Mutating an antibody Fv against a Campylobacter N-acetyl transferase

The target was the pseudaminic acid biosynthesis N-acetyl transferase from Campylobacter sputorum.

Target sequence: MLITFKNYKNLLDYETDELLNLRNQDYIRNSSFDTKIIQKVEHLNWLKNLKNAEYFGVFLDGKIIGGTNYKISENIPIWGVFFDKDINPIVKVVCVYEFLNFVFLHFNKLYSYVKIDNENSIKFTKNFGFYQIYKKQDMITFTLTRNEWQEYKTKKLLKFVDTLKTKTKLDGDIYG

Starting Fv, with VH and VL each numbered sequentially: VH: QVQLQESGPGLVKPSQTLSLTCSFSGFSFTDVVMAIGWIRQPSGKGLEWLAYIFYQLGDAYNPSLKSRLTISKDTSKNQVSLKITSVTAADTAVYFCARDLNLAFDYWGQGTLVTVSS VL: DIQMTQSTSSLSASVGDRVTITCRASQRIFGFLAWYQQKPGKAVKLLIYYNNILHSGVPSRFSGSGSGTDYTLTISSLQQEDFATYFCQQSLSEPLTFGQGTKLEIK

The two are predicted to dock like this:
């Protein structure tokens, strides 16, 4: 299978429509800290002024299945991800595996913020070796270092991912 | 060597809870991407996926039956269980458990017939 | 939900024939398709996964192909033991769904 991480800045017009149709689903909005429906004009204006962050559509052989991003805060990237809820969990695992490999070429440490009531996202995040470092109000902060990722993926994920013979394409620049 | 075996009650009365157990051997349920699933087949009809449970990726249910289904695992006993509440005659079927690995059910049990009748 | 359709419910062939069984998905499934064989009184067997990968121990006369919404199982030289019902199943998204089956009868 071919997984493509395509930078939002390089999306074709109809691909932006497909991305926003997915991002605006109730279950994705309610899992995000920003729960408002995103209008296309607002999205394009936001993207035009975007700094210190990279946002990617996640495509499976040309079909949008999710999005992933990192935002730099105090020199540390904060990772975010969303998927179509019905996509097979194994496909989600492969997509995150490939994205984390890519991000850890450029960064030594990641954070992830997850709502405390989002049990599925908490479990999903932990399945990649992230661990909780604190909990405040309605949010859990997870972290993962490059060395911890390398160790975790080799022990838990590498053989499986190799079996699928996934090809990965990155369309866009890595921040840094 | 990979084997799965279903066990169930054979006969269940309407409105009762159907409980099924999948016992497996020849592998350990310890792979992140491995799941055990339940599929049913009414007499002379096709296959219907009911649920699966991963070792580490959680579980999922067929939404047409979600409110009535509960899947659970006991990894120390090499068992996965399925409960179906409030059964009707429409739940009469052969029930299979199967291992999901590499995006397919690669090994299946022989199936167990469950009849819902007064 | 992704619906899987096997338009042929039954077909007959002779030993040695090349047989093709078709499966159509209601939307693109990107090769996330498996083929199964079911014989009366026996466990269901996986034949093909991920469109065209032959499962271990399956004879090489079985092959899978297709893309987009249209997929096929081919038996290159039909054998006596290939009398069975064949199901396709998509694994791209939940709920996992099966075709209704194609019964292969040997003359």

All structures and binding effects described here were computed, and none was measured.

1. The first mutant combined VH F54→M in CDR-H2 with VL Y50→F in CDR-L2, and computed binding fell sharply. VH F54 had rested against target P89 and I90, while VL Y50 had touched target M1 and hydrogen-bonded to its backbone. Methionine lacks the flat ring that suits a proline surface, and phenylalanine lacks tyrosine's hydroxyl. Either loss could have mattered, but the mutant could not be placed reliably on the target. The starting design remained the parent sequence.

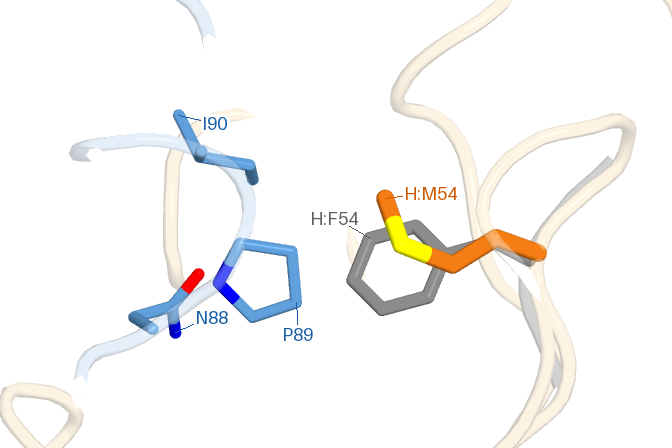
VH F54→M beside target N88, P89 and I90, with the old side chain in gray, the new one in orange and target residues in blue. These views use one predicted model apiece and draw its polar contacts as dashes; the text counts only contacts that most of the models share.

2. VL S91→R and VL L92→R, neighbors in CDR-L3, were predicted to impair binding severely. Both original residues had used their backbones to hydrogen-bond with target N88, and the leucine had also lain against target I87. No dependable binding geometry emerged. Two long, charged side chains may have been hard to accommodate where the main chains approached so closely, and the pair was dropped.

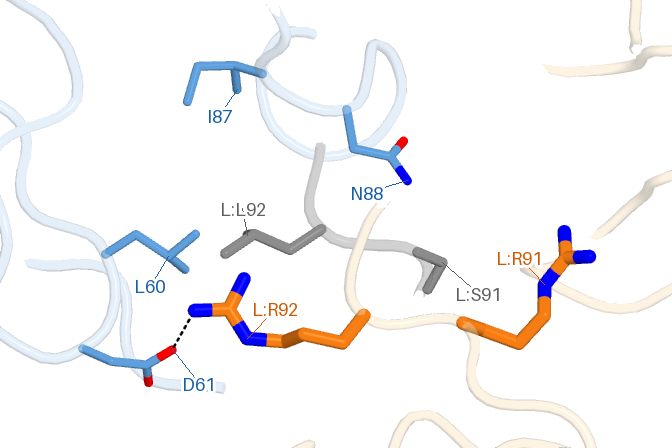
VL S91→R and VL L92→R near target L60, D61, I87 and N88.

3. With VH F54→W and VL L92→I, the modelled interaction became much weaker, and neither mutation was kept. Both preserved hydrophobic character, the first opposite target P89 and I90 and the second opposite target I87, yet the mutant's placement was uncertain. Tryptophan is larger than phenylalanine and isoleucine branches nearer the backbone than leucine, so shape probably mattered at one or both sites.

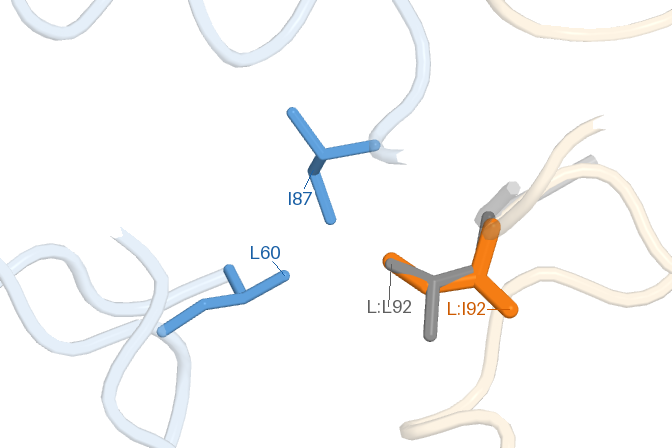
VL L92→I with target L60 and I87.

4. The calculation strongly disfavored VH F54→Y together with VH Q56→T. In the parent sequence, these CDR-H2 positions had supplied the ring against target P89 and I90 and a backbone hydrogen bond to target N127. The mutant gave no trustworthy complex from which to read new contacts, and this result alone could not separate the two mutations. The parent sequence stood.

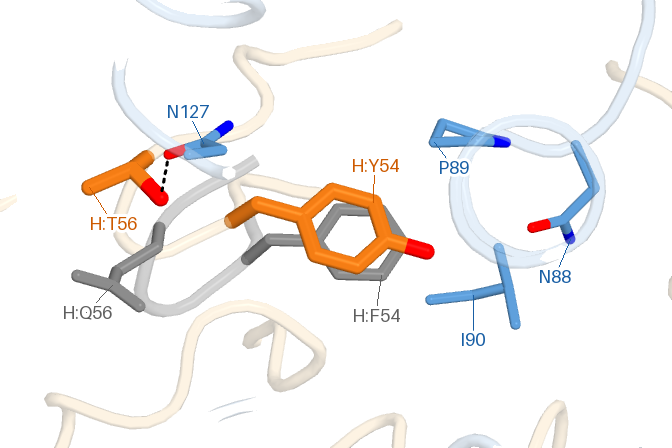
VH F54→Y and VH Q56→T near target N88, P89, I90 and N127.

5. VH Q56→T on its own was predicted to improve binding. Glutamine had bonded to target N127 through its backbone, whereas threonine offered that residue a side-chain hydrogen bond. A hydroxyl on a short side chain can plausibly meet an asparagine amide with little loss of freedom. The result also implicated VH F54→Y in the previous loss, suggesting that even an added hydroxyl was poorly tolerated on that ring. VH T56 entered the parent sequence.

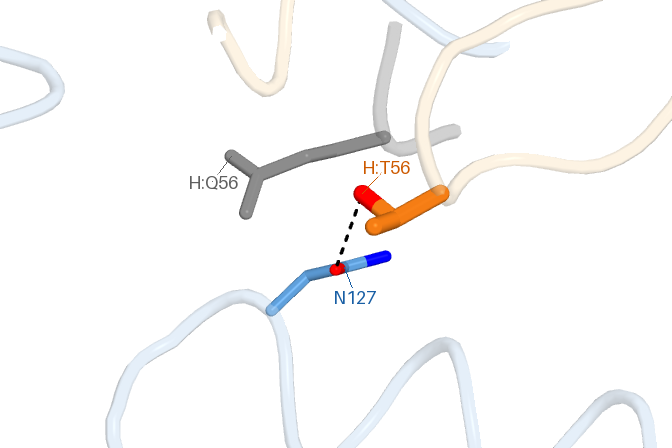
VH Q56→T beside target N127.

6. Computed binding dropped steeply with the single mutation VH F54→V, which was discarded. The model could not settle on an arrangement of the partners, but valine was presumably too short to cover target P89 and I90 as the ring had done. Methionine, tryptophan and tyrosine had also appeared here in strongly disfavored pairs, consistent with a site fitted closely to phenylalanine.

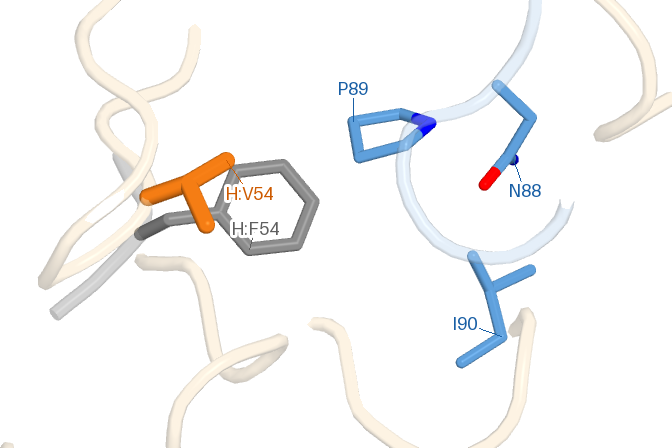
VH F54→V with target N88, P89 and I90.

7. VL Y50→E made the modelled interaction weaker. Tyrosine had lain against target M1 and L164 and bonded to the M1 backbone. Glutamate kept a bond to that backbone and added both a hydrogen bond and packing with target K165, but gave up the two nonpolar contacts. Elsewhere, VH D31 and VH L101 reached target F160, and VH N102 bonded to target T163. These additions apparently did not repay the loss of the ring from a hydrophobic surface, and tyrosine stayed.

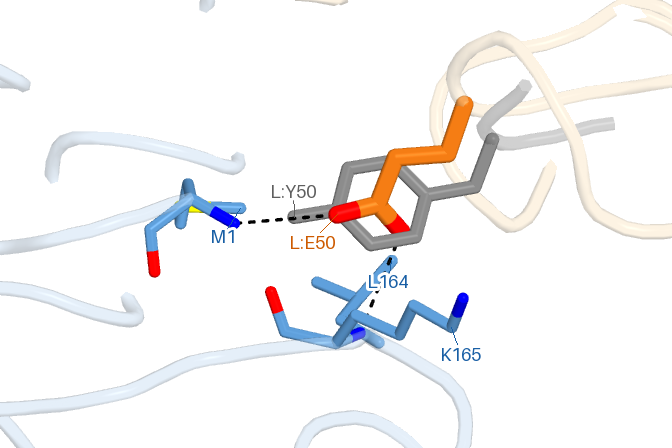
VL Y50→E near target M1, L164 and K165.

8. The next mutant carried VH V32→I in CDR-H1 and VH L103→F in CDR-H3, and computed binding went up. VH I32 touched target N127, just as valine had. At VH 103, leucine had reached only target I90 and L164, while phenylalanine kept both and extended to M1, N88 and V91. Better filling of this largely hydrophobic patch was the likelier explanation, although the mutations were not tested separately. Both were carried forward.

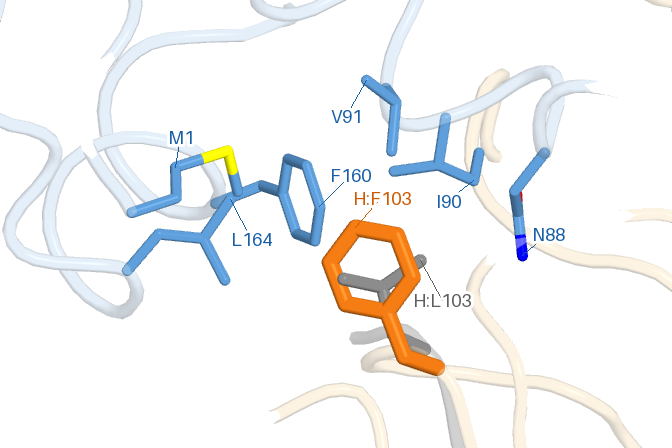
VH L103→F among target M1, N88, I90, V91, F160 and L164.

9. VL L92→H was heavily disfavored by the calculation. Leucine had combined side-chain contact with target I87 and a main-chain hydrogen bond to target N88, and with histidine no reliable complex was found. The more polar, rigid ring may have matched the isoleucine poorly and disturbed the adjoining backbone pairing. Leucine was retained, its importance now supported by a single mutation as well as the earlier pairs containing arginine and isoleucine.

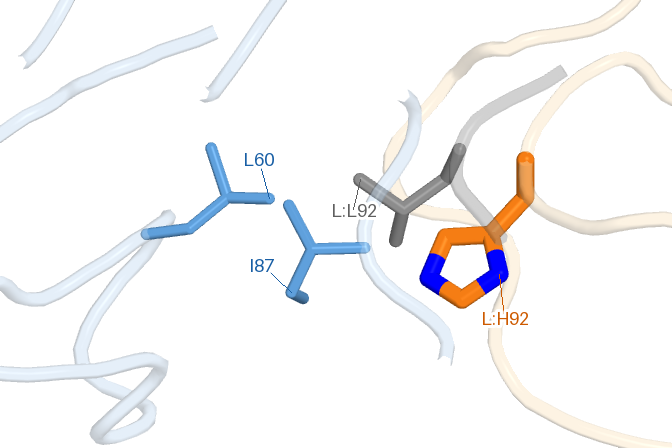
VL L92→H beside target L60 and I87.

10. Pairing VH I32→L with VL F30→Y in CDR-L1 weakened the modelled interaction greatly. VH L32 kept the contact with target N127 and added V93 and L157, while VL Y30 met target L60, D61 and K63 as phenylalanine had. VH L57 lost its contact with target P89, but these modest shifts did not explain so large a decline. The parent sequence was left as it was.

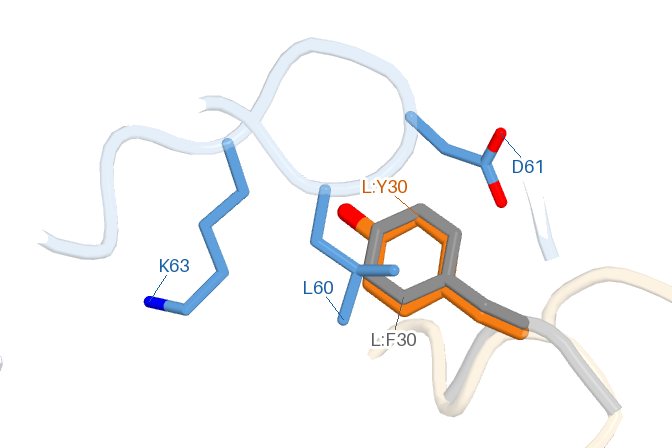
VL F30→Y with target L60, D61 and K63.

11. VH Y52→S, in CDR-H2, was predicted to impair binding markedly and was not adopted. Tyrosine had only grazed target N88 and P89, and serine made no persistent contact with the target. So little direct contact hardly accounted for the effect. The large ring may instead have supported nearby binding residues or the shape of the loop.

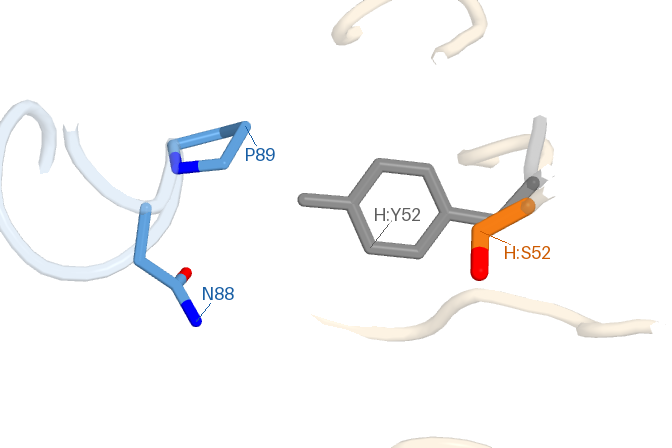
VH Y52→S near target N88 and P89.

12. With VL S93→K and VL E94→L in CDR-L3, the modelled interaction grew stronger. Serine had simply touched target D86, whereas lysine lay along D86 and I87 and formed a salt bridge with target D84. Glutamate had held a negative charge close to target D86, and leucine removed it while preserving the main-chain hydrogen bond to that residue. Both mutations plausibly suited this acidic loop, though their shares were unresolved. Across the interface, VH I32 gained contact with target Y152 and VH L57 lost contact with target P89. The pair joined the parent sequence.

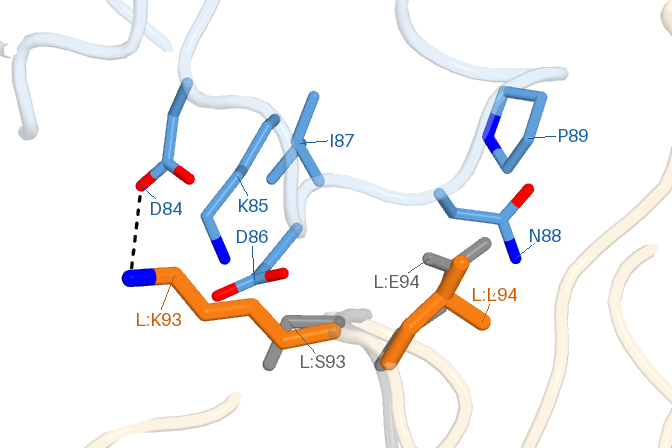
VL S93→K and VL E94→L along target residues D84 to P89.

13. VH V33→I in CDR-H1 and VL F30→L left computed binding essentially unchanged. Isoleucine met target I90 and F160, as valine had, and VL L30 kept target D61 while trading K63 for L60. Both sites seemed to accept these nonpolar substitutes, unless opposing effects had cancelled. Neither mutation was taken forward.

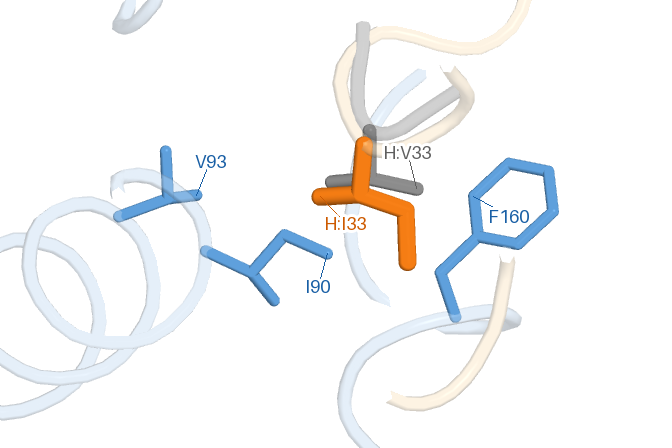
VH V33→I with target I90, V93 and F160.

14. Computed binding went down when VH T56→L was combined with VL L94→K. VH L56 preserved the backbone bond to target N127 but could not replace the bond from threonine's hydroxyl. VL K94 kept its main-chain pairing with target D86, packed against that residue and bonded to the backbone of target K85. VH L57 regained target P89, while VH I32 lost target Y152. The missing hydroxyl was a reasonable suspect, though it was not isolated, and the mutant was set aside.

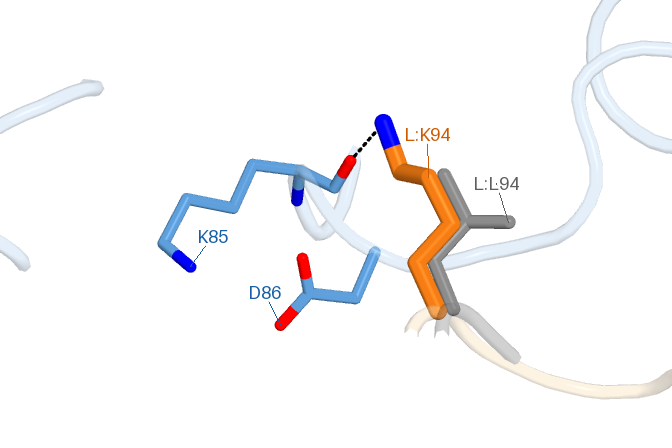
VL L94→K beside target K85 and D86.

15. The calculation was indifferent to VH T30→N in CDR-H1. Neither threonine nor asparagine made lasting contact with the target, so exchanging one small polar side chain for another probably left the interface undisturbed. The parent sequence kept threonine.

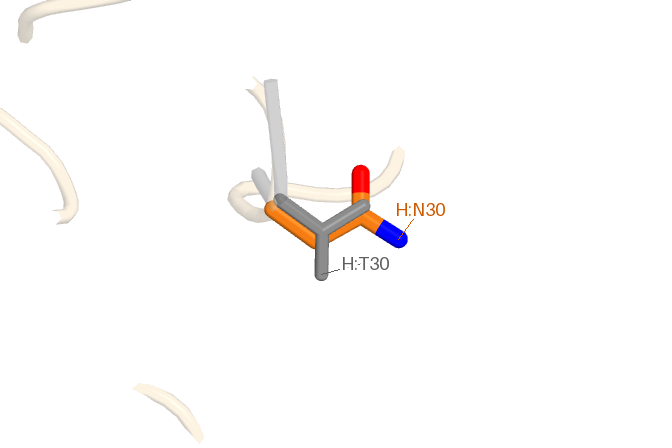
VH T30→N, with no target residue close enough to be drawn.

16. VH F103→M with VL F30→Y was predicted to impair binding, and both were rejected. Methionine still reached target N88, I90 and V91 but no longer touched M1 or L164, and VL Y30 kept target D61 while losing K63. The smaller footprint at VH 103 fitted the idea that a broad ring suited that patch. However, VL Y30 had now appeared in two disfavored mutants and could also have been responsible.

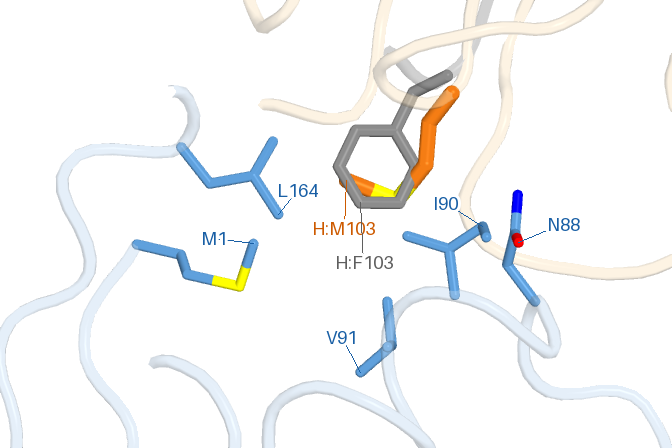
VH F103→M among target M1, N88, I90, V91 and L164.

17. VH G58→E in CDR-H2 and VH D100→Y in CDR-H3 left the modelled interaction about as strong as before. Neither original residue had engaged the target steadily. Glutamate now touched and hydrogen-bonded to target N120, tyrosine bonded to target N88 and lay against I90, and VH Y52 and VH L57 both gained packing with target P89. The costs of dehydrating polar groups or restricting the loops may have offset these contacts. The parent sequence was unchanged.

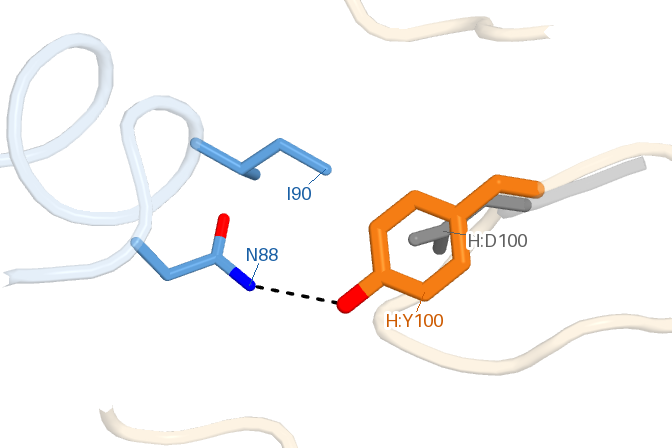
VH D100→Y near target N88 and I90.

The best design was therefore mutant 12, which carried VH V32→I, Q56→T and L103→F together with VL S93→K and E94→L. Its predicted binding was far stronger than that of the starting Fv, and its interface was modelled with confidence.

Final sequence: VH: QVQLQESGPGLVKPSQTLSLTCSFSGFSFTDIVMAIGWIRQPSGKGLEWLAYIFYTLGDAYNPSLKSRLTISKDTSKNQVSLKITSVTAADTAVYFCARDLNFAFDYWGQGTLVTVSS VL: DIQMTQSTSSLSASVGDRVTITCRASQRIFGFLAWYQQKPGKAVKLLIYYNNILHSGVPSRFSGSGSGTDYTLTISSLQQEDFATYFCQQSLKLPLTFGQGTKLEIK

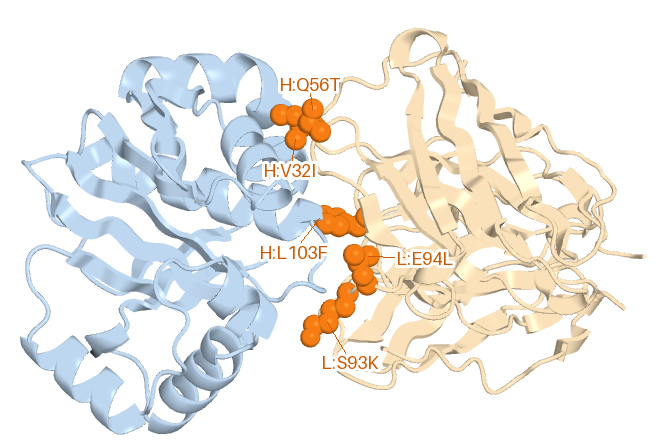
The final complex, with the target in pale blue, the Fv in pale orange and the side chains that differ from the start as orange spheres.

Against this target, the predictions favored closely fitted aromatic rings on the hydrophobic surface: VH F54 on target P89 and I90, VH F103 across target M1, I90, V91 and L164, and VL Y50 on target M1. VL F32, never varied, also covered target M1, L60 and V91. Nearby, the favored design placed β-branched side chains at VH 32 and 33 against target Y152, L157 and F160, and a short hydroxyl-bearing side chain at VH 56 beside target N127. VH Y52 was worth preserving despite its scant direct contact.

Along the target loop from D84 to N88, the favored CDR-L3 made backbone hydrogen bonds from VL 91, 92 and 94, with leucine at VL 92, a positive charge at VL 93 and no negative charge at VL 94. The calculations argued against replacing VH F54 or VL L92, shrinking VH Y52 to serine or putting an acid at VL 50, and less certainly against tyrosine at VL 30. Additional contacts alone did not reliably raise predicted binding, which appeared to depend more on matching the shape and charge of each patch.